Designing a minibinder for human Protein timeless homolog

The surface that the binder covers on human Protein timeless homolog is largely helical. It runs from an extended stretch at the start of the chain, across helices and a connecting turn, to the helix at the far end, mixing nonpolar side chains with polar and charged ones. The binder has 87 residues in four helices. None of these designs has been made or assayed; all structures and binding effects are computed.

Target sequence: GSHMVLSNENLNQSLHQEGFSIPLLWLQNCLIRAADDREEDGCSQAVPLVPLTEENEEAMENEQFQQLLRKLGVRPPASGQETFWRIPAKLSPTQLRRAAASL

Starting binder: PSEEEIVKRKLIRLLKKALKPKATRKDMIEALKFVEENFKSEIVREYAFAFIKMLEYMGEYDGEIRNKVISNVKRFSRLVLRHLLSQ

The two are predicted to dock like this:
């Protein structure tokens, strides 16, 4: 019975004003989920960052956000052949978790 | 009291405990799990999820990253607490 009952009318605005950004959260969760998947499966494949919202799409075109991605080891799409930035297969679960936590 | 008010009162207690200087990682995770389970906002729940994971893996970080995680968890927790108290 108490599942998802709390109201958040102004909380999302307050989070944004205090510097909690939706694109950074999305990136953090992508890194965490990649780490958990790689640890669980024992397999490591490049993971595309697929923005499903306009806000995340805009972030992927932002120069400062792209600089952050490069600093974390996320690689840009190959010229003319790939659409999305990718979390490389070579990053270990520990490296991915450290990257997420550094944000 | 309503179900929402009962949940709200419990979360206020958990957040206050998590924000004390002596708060443990367990205290912070407990409050965040309650946030993740009870807020309607997917954004709020996704932040709680991310922070729970970061706290669970704290042993993998150096001190600078560890301090940043704790700082961000406390900042998020204070915002949630302020929100609940303002209702």
């Amino acid at each position: 019975g108490s599942h998802m009952v709390l109201s958040n009318e102004n909380l999302n605005q307050s989070l944004h004003q205090e510097g909690f950004s939706i694109p950074l959260l999305w990136l953090q969760n992508c890194l965490i989920r990649a780490a958990d998947d790689r640890e669980e499966d024992g397999c490591s494949q490049a993971v595309p960052l697929v923005p499903l919202t306009e806000e995340n799409e805009e972030a992927m075109e932002n120069e400062q956000f792209q600089q952050l991605l490069r600093k974390l080891g996320v690689r840009p799409p190959a010229s003319g052949q790939e659409t999305f930035w990718r979390i490389p297969a070579k990053l270990s679960p520990t490296q991915l978790r450290r990257a997420a936590a550094s944000l | 009291p309503s179900e929402e008010e009962i949940v709200k009162r419990k979360l206020i207690r958990l957040l206050k405990k998590a924000l004390k200087p002596k708060a443990t990682r367990k205290d912070m995770i407990e409050a965040l799990k309650f946030v993740e389970e009870n807020f309607k906002s997917e954004i709020v729940r996704e932040y709680a999820f991310a922070f729970i994971k970061m706290l669970e893996y704290m042993g993998e970080y150096d001190g600078e990253i560890r301090n940043k995680v704790i700082s961000n968890v406390k900042r998020f927790s204070r915002l949630v607490l302020r929100h609940l108290l303002s209702q």

Each variant is built on the current lead, initially the starting binder, and compared with it. Mutations are always in the binder and carry forward only when a variant becomes the lead.

1. If V7->W and E60->R are made, binding is likely to be far poorer. In helix 1, the bulky tryptophan trades valine's contacts with target V5 and L6 for target M4, and binder N38 loses its backbone hydrogen bonds to that strand. In helix 3, arginine gives up glutamate's hydrogen bond to target T94 and salt bridge with R97. Either change could be responsible.

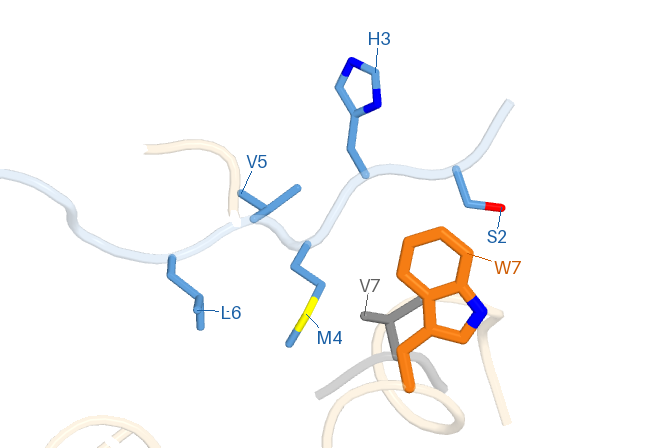
V7->W beside target S2 through L6, with the old side chain gray, the new one orange and target residues blue. Only one of the repeated predictions is pictured each time, with dashes for its possible hydrogen bonds; the text goes by what most predictions agree on, which may be fewer bonds.

2. According to the prediction, F39->M with R45->V makes the binder worse at holding the target. The loop residue F39 nestles among target L6, S7, N8 and L11, whereas methionine only grazes the site. In helix 3, valine loses arginine's contact with target M4. Both mutations reduce packing, and their effects cannot be separated.

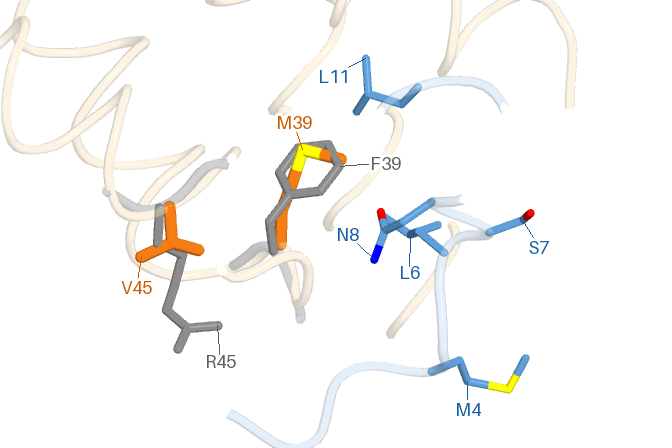
F39->M and R45->V with target M4, L6, S7, N8 and L11.

3. In the model, I65->V leaves the binder no more or less sticky toward the target. Valine in helix 4 rests against target R98 and A101 just as isoleucine does, suggesting that the extra carbon is dispensable. The lead is unchanged.

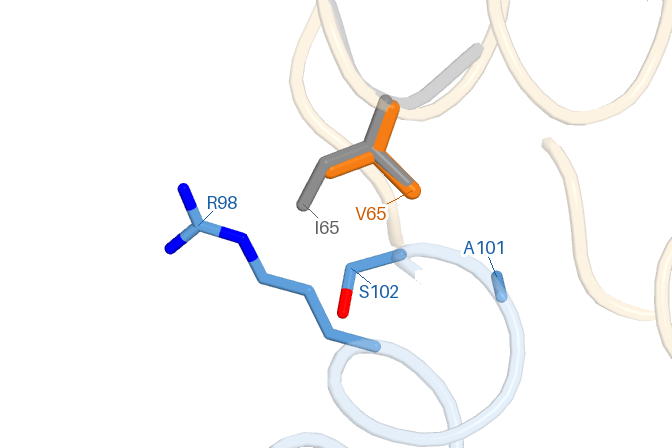
I65->V with target R98, A101 and S102.

4. With E4->M, binding is likely to be comparable. The helix 1 glutamate only brushes target V5, L6 and S7. Methionine finds the target's own M4, but binder V7 and N38 lose contact with target L6, so the gain may simply be offset.

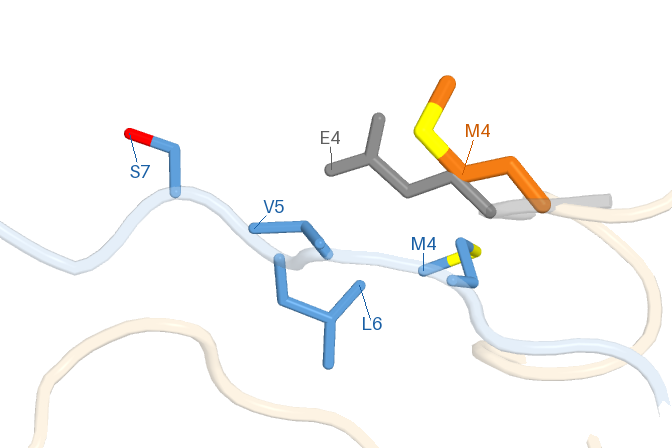
E4->M with target M4, V5, L6 and S7.

5. The prediction is that F49->R with E60->N makes the binder much worse at holding the target. In helix 3, arginine loses the faint contact of F49 with target N29. Asparagine, shorter than glutamate and uncharged, keeps neither bond to target T94 and R97. Both variants that replace E60 fare badly, which hints at a role for the acid, although each carries a second mutation.

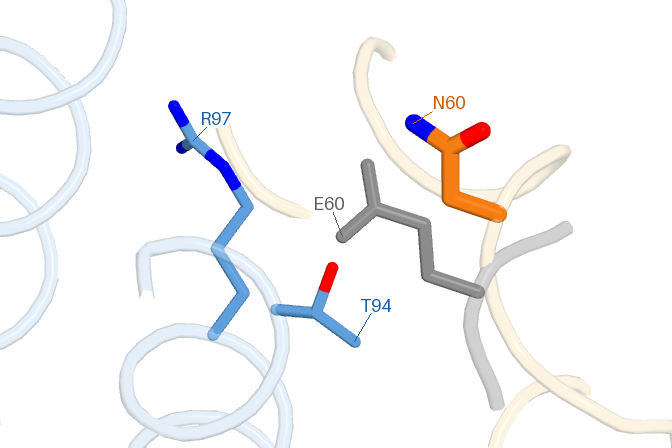
E60->N with target T94 and R97.

6. As modelled, I43->E with K68->Q renders the binder about as sticky as before. The helix 3 glutamate still lies against target I22 and adds a hydrogen bond to N12. The helix 4 glutamine retains lysine's hydrogen bond to the backbone of target S102 and also reaches that of A101. A neutral donor seems adequate here, but the added bonds bring no net predicted gain.

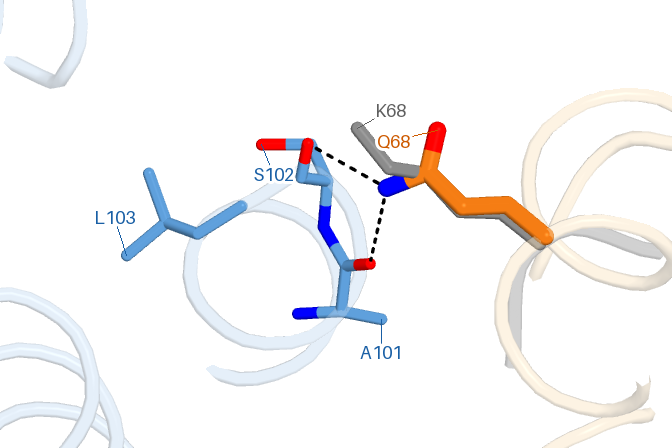
K68->Q with target A101, S102 and L103.

7. If F39->Y and F51->L are made, binding is likely to be poorer. Tyrosine keeps the contacts with target L6, N8 and L11 but loses S7. In helix 3, leucine no longer reaches target F20 as F51 does. Losing that aromatic pairing is a plausible cause, though the added hydroxyl at position 39 may also contribute.

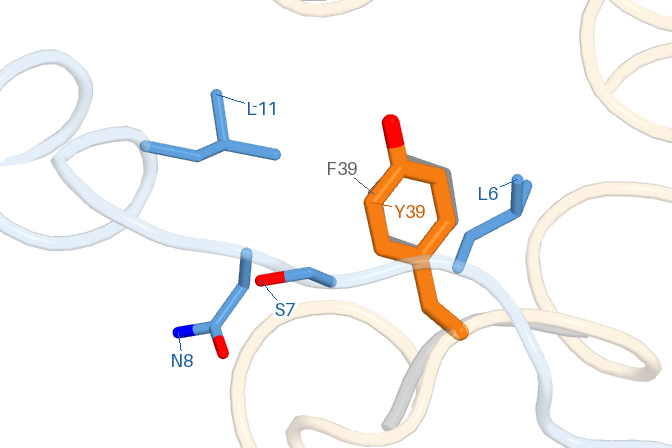
F39->Y with target L6, S7, N8 and L11.

8. According to the prediction, N72->E with R75->I makes the binder far worse at holding the target. In helix 4 of the lead, N72 skims target F20 and L103, while R75 lies against F20 and donates a hydrogen bond to the backbone of E18. Isoleucine's side chain cannot supply that bond. However, the variant cannot be placed reliably on the target, so its contacts and the cause remain uncertain.

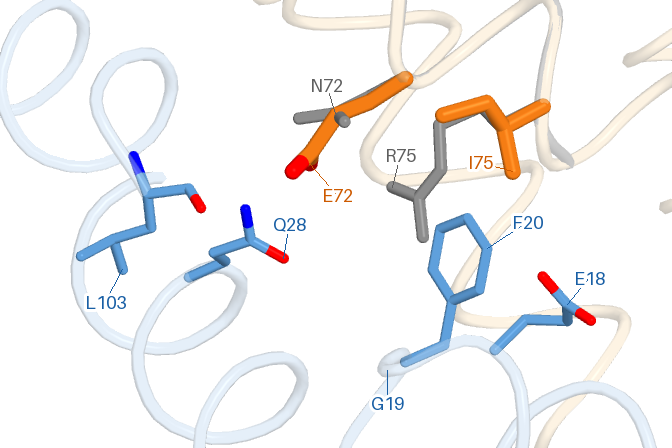
N72->E and R75->I, laid onto the current lead's pose, with target E18, G19, F20, Q28 and L103.

9. In the model, H83->Y renders the binder stickier toward the target. Histidine, late in helix 4, hydrogen-bonds to the backbone of target S7 and touches N8 and L11. Tyrosine preserves these contacts, leans against S7 and also bonds to the backbone of N8. Nearby, binder R82 gains a salt bridge with target E18. The longer, hydroxyl-tipped ring appears to fit this mixed surface better, and the variant becomes the current lead.

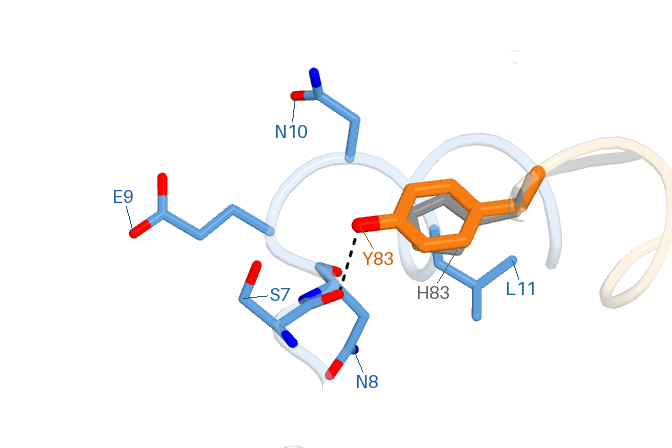
H83->Y with target S7, N8, E9, N10 and L11.

10. If V35->A is made, binding is likely to be comparable. Neither side chain at this helix 2 position makes lasting contact with the target. Binder Y57 and E60 lose hydrogen bonds to target D36 and T94, at no evident cost.

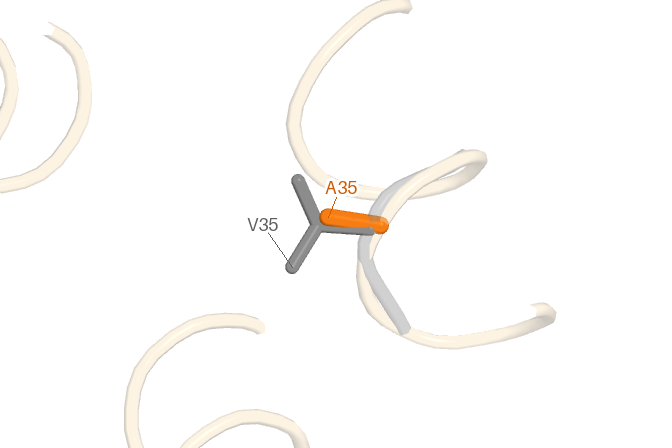
V35->A, with no target residue close enough to be drawn.

11. By the prediction, E3->V with Y61->L makes the binder worse at holding the target. Valine in helix 1 loses only a glancing contact with target V5. In the loop after helix 3, leucine touches target R98 and A101 as tyrosine does, but binder E60 loses a backbone hydrogen bond to R98 and binder M54 parts from target I32. The ring may help seat its neighbors, though it is not tested alone here.

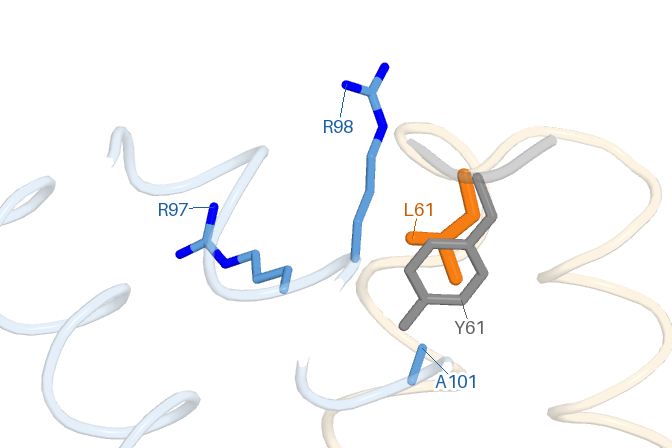
Y61->L with target R97, R98 and A101.

12. As modelled, E36->K leaves the binder no more or less sticky. This helix 2 position stays clear of the target with either charge. The salt bridge between binder R82 and target E18 disappears, so it is probably not essential.

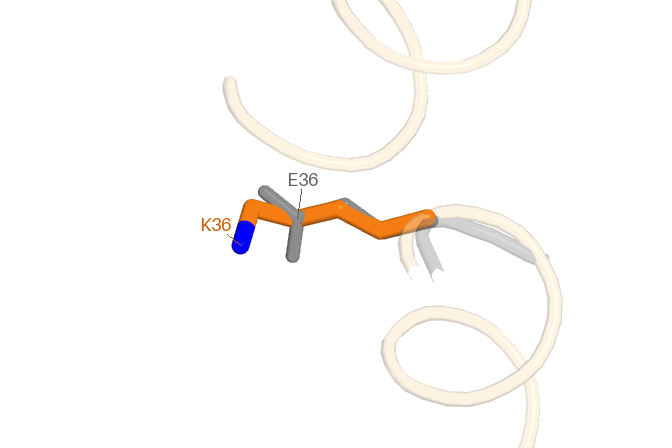
E36->K, with no target residue close enough to be drawn.

13. With E37->D, binding is likely to be much the same. In the current lead, this helix 2 glutamate only grazes target M4, and aspartate grazes H3 and M4. Shortening the acid changes little at such a marginal contact.

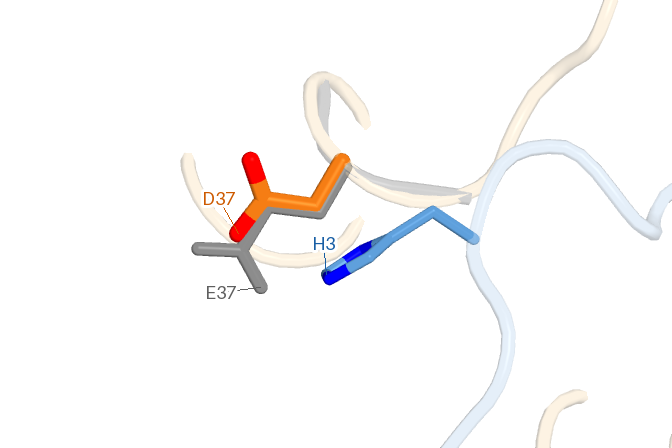
E37->D with target H3.

14. According to the prediction, E4->N makes the binder no better or worse at holding the target. Asparagine keeps only a light touch on target V5, and the position again appears tolerant. Far away, binder E60 loses its bonds to target T94 and R97, a warning that these bonds alone may not explain the earlier results at position 60.

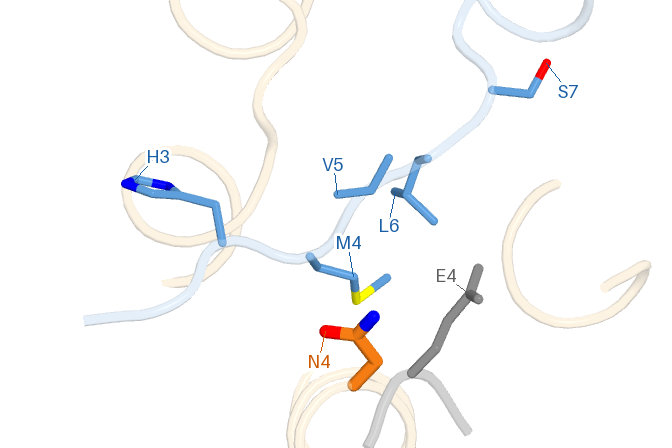
E4->N with target H3 through S7.

15. In the model, Y61->Q renders the binder far less sticky. Glutamine still meets target R98 but leaves A101, and binder E60 loses hydrogen bonds to target T94 and R98. This single mutation shows that position 61 matters to the prediction. Together with the leucine variant, it suggests that a broad ring suits this site better than a smaller or more polar side chain.

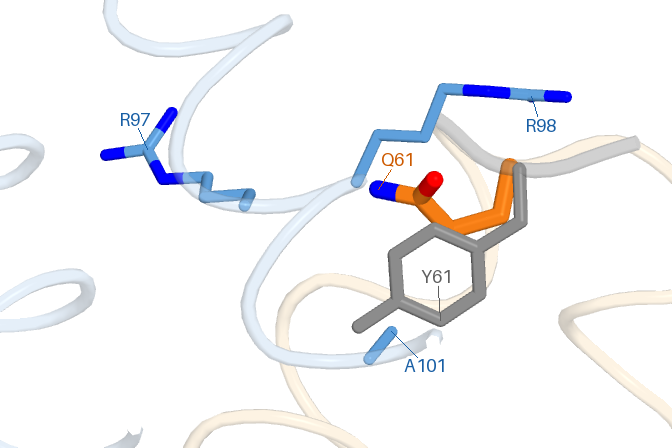
Y61->Q with target R97, R98 and A101.

16. If M54->K and L79->V are made, binding is likely to be better. In helix 3, methionine lies against target Q28, I32 and A101. Lysine keeps the A101 contact with its hydrocarbon stem, while its amine hydrogen-bonds to Q28 and the backbone of A100. In helix 4, valine gives up target L11 but keeps S14, L15 and E18. The new polar bonds are an attractive explanation, although neither mutation is isolated. Both carry forward into the current lead.

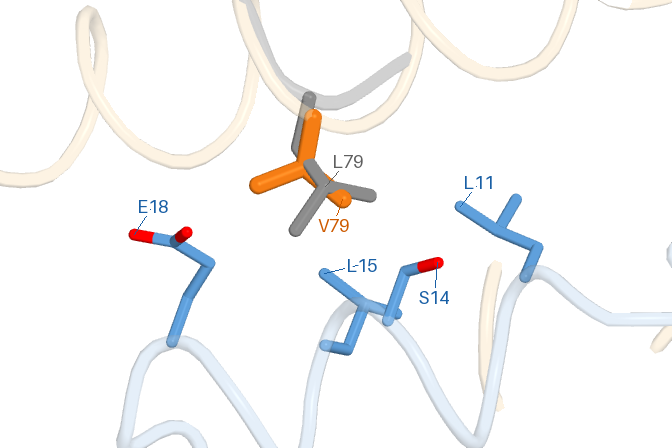
L79->V with target L11, S14, L15 and E18.

17. The prediction is that S41->N with K53->A makes the binder worse at holding the target. In the loop before helix 3, asparagine shifts serine's hydrogen bond from target N8 to N12. Alanine in helix 3 still touches target I32 but cannot form lysine's salt bridge with D36, and binder Y57 also loses its bond to that acid. Leaving D36 without these partners may be the cost, though the loop mutation could share the blame.

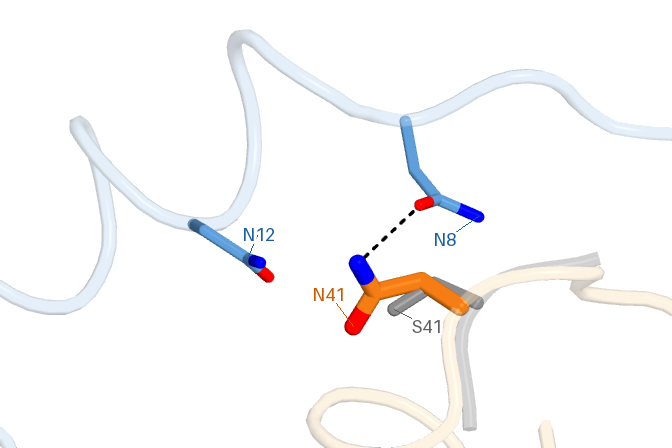
S41->N with target N8 and N12.

18. As modelled, I65->L renders the binder far less sticky. Isoleucine in the current lead touches target A101, and leucine extends to R98 and S102 as well, so lost contacts do not explain the result. Since valine is tolerated in an earlier lead, the site may prefer a side chain that branches close to the backbone.

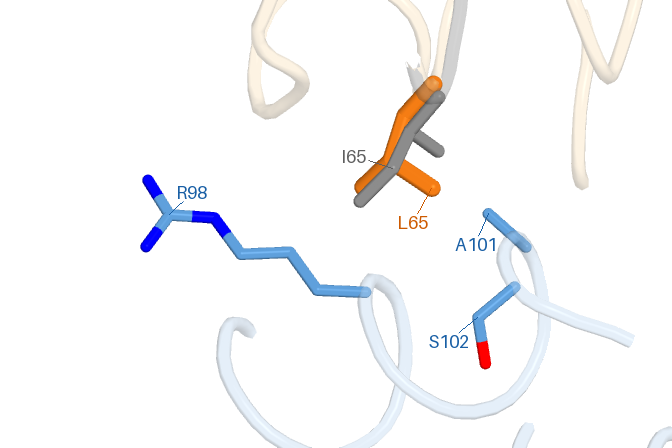
I65->L with target R98, A101 and S102.

The best design overall is variant 16, which carries M54->K, L79->V and H83->Y. It is predicted to bind far better than the starting binder, with a confidently modelled interface.

Final binder: PSEEEIVKRKLIRLLKKALKPKATRKDMIEALKFVEENFKSEIVREYAFAFIKKLEYMGEYDGEIRNKVISNVKRFSRVVLRYLLSQ

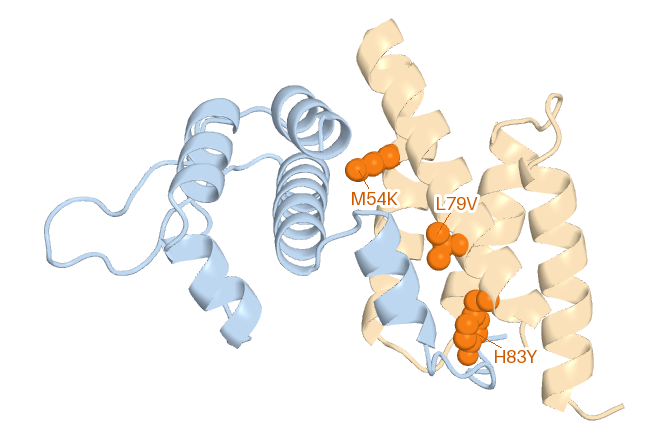
The whole final complex, with the target pale blue, the binder pale orange and side chains that differ from the start as orange spheres.

The predictions favor a binder that presents helices 3 and 4 and the adjoining loops to this target. Aromatic side chains at binder positions 39, 47, 51 and 76 cover the nonpolar patch of target L6, L11, L15, F20 and L25. Tyrosine at 83 adds packing and hydrogen bonding near target S7. Against target A101, the models favor tyrosine at 61 and isoleucine or valine at 65.

The favored polar partners are lysine at 53 for target D36, glutamate at 60 for target T94 and R97, and arginine at 75 for the backbone of target E18. Lysine at 54, bonding to target Q28 and A100, is favored together with valine at 79. All of these preferences rest on paired mutations and are less certain.

The clearest things to avoid are glutamine at 61 and leucine at 65, while binder positions 4, 35, 36 and 37 accept the substitutions tried. Added contacts alone do not ensure better predicted binding; the shape of each side chain appears to matter as well.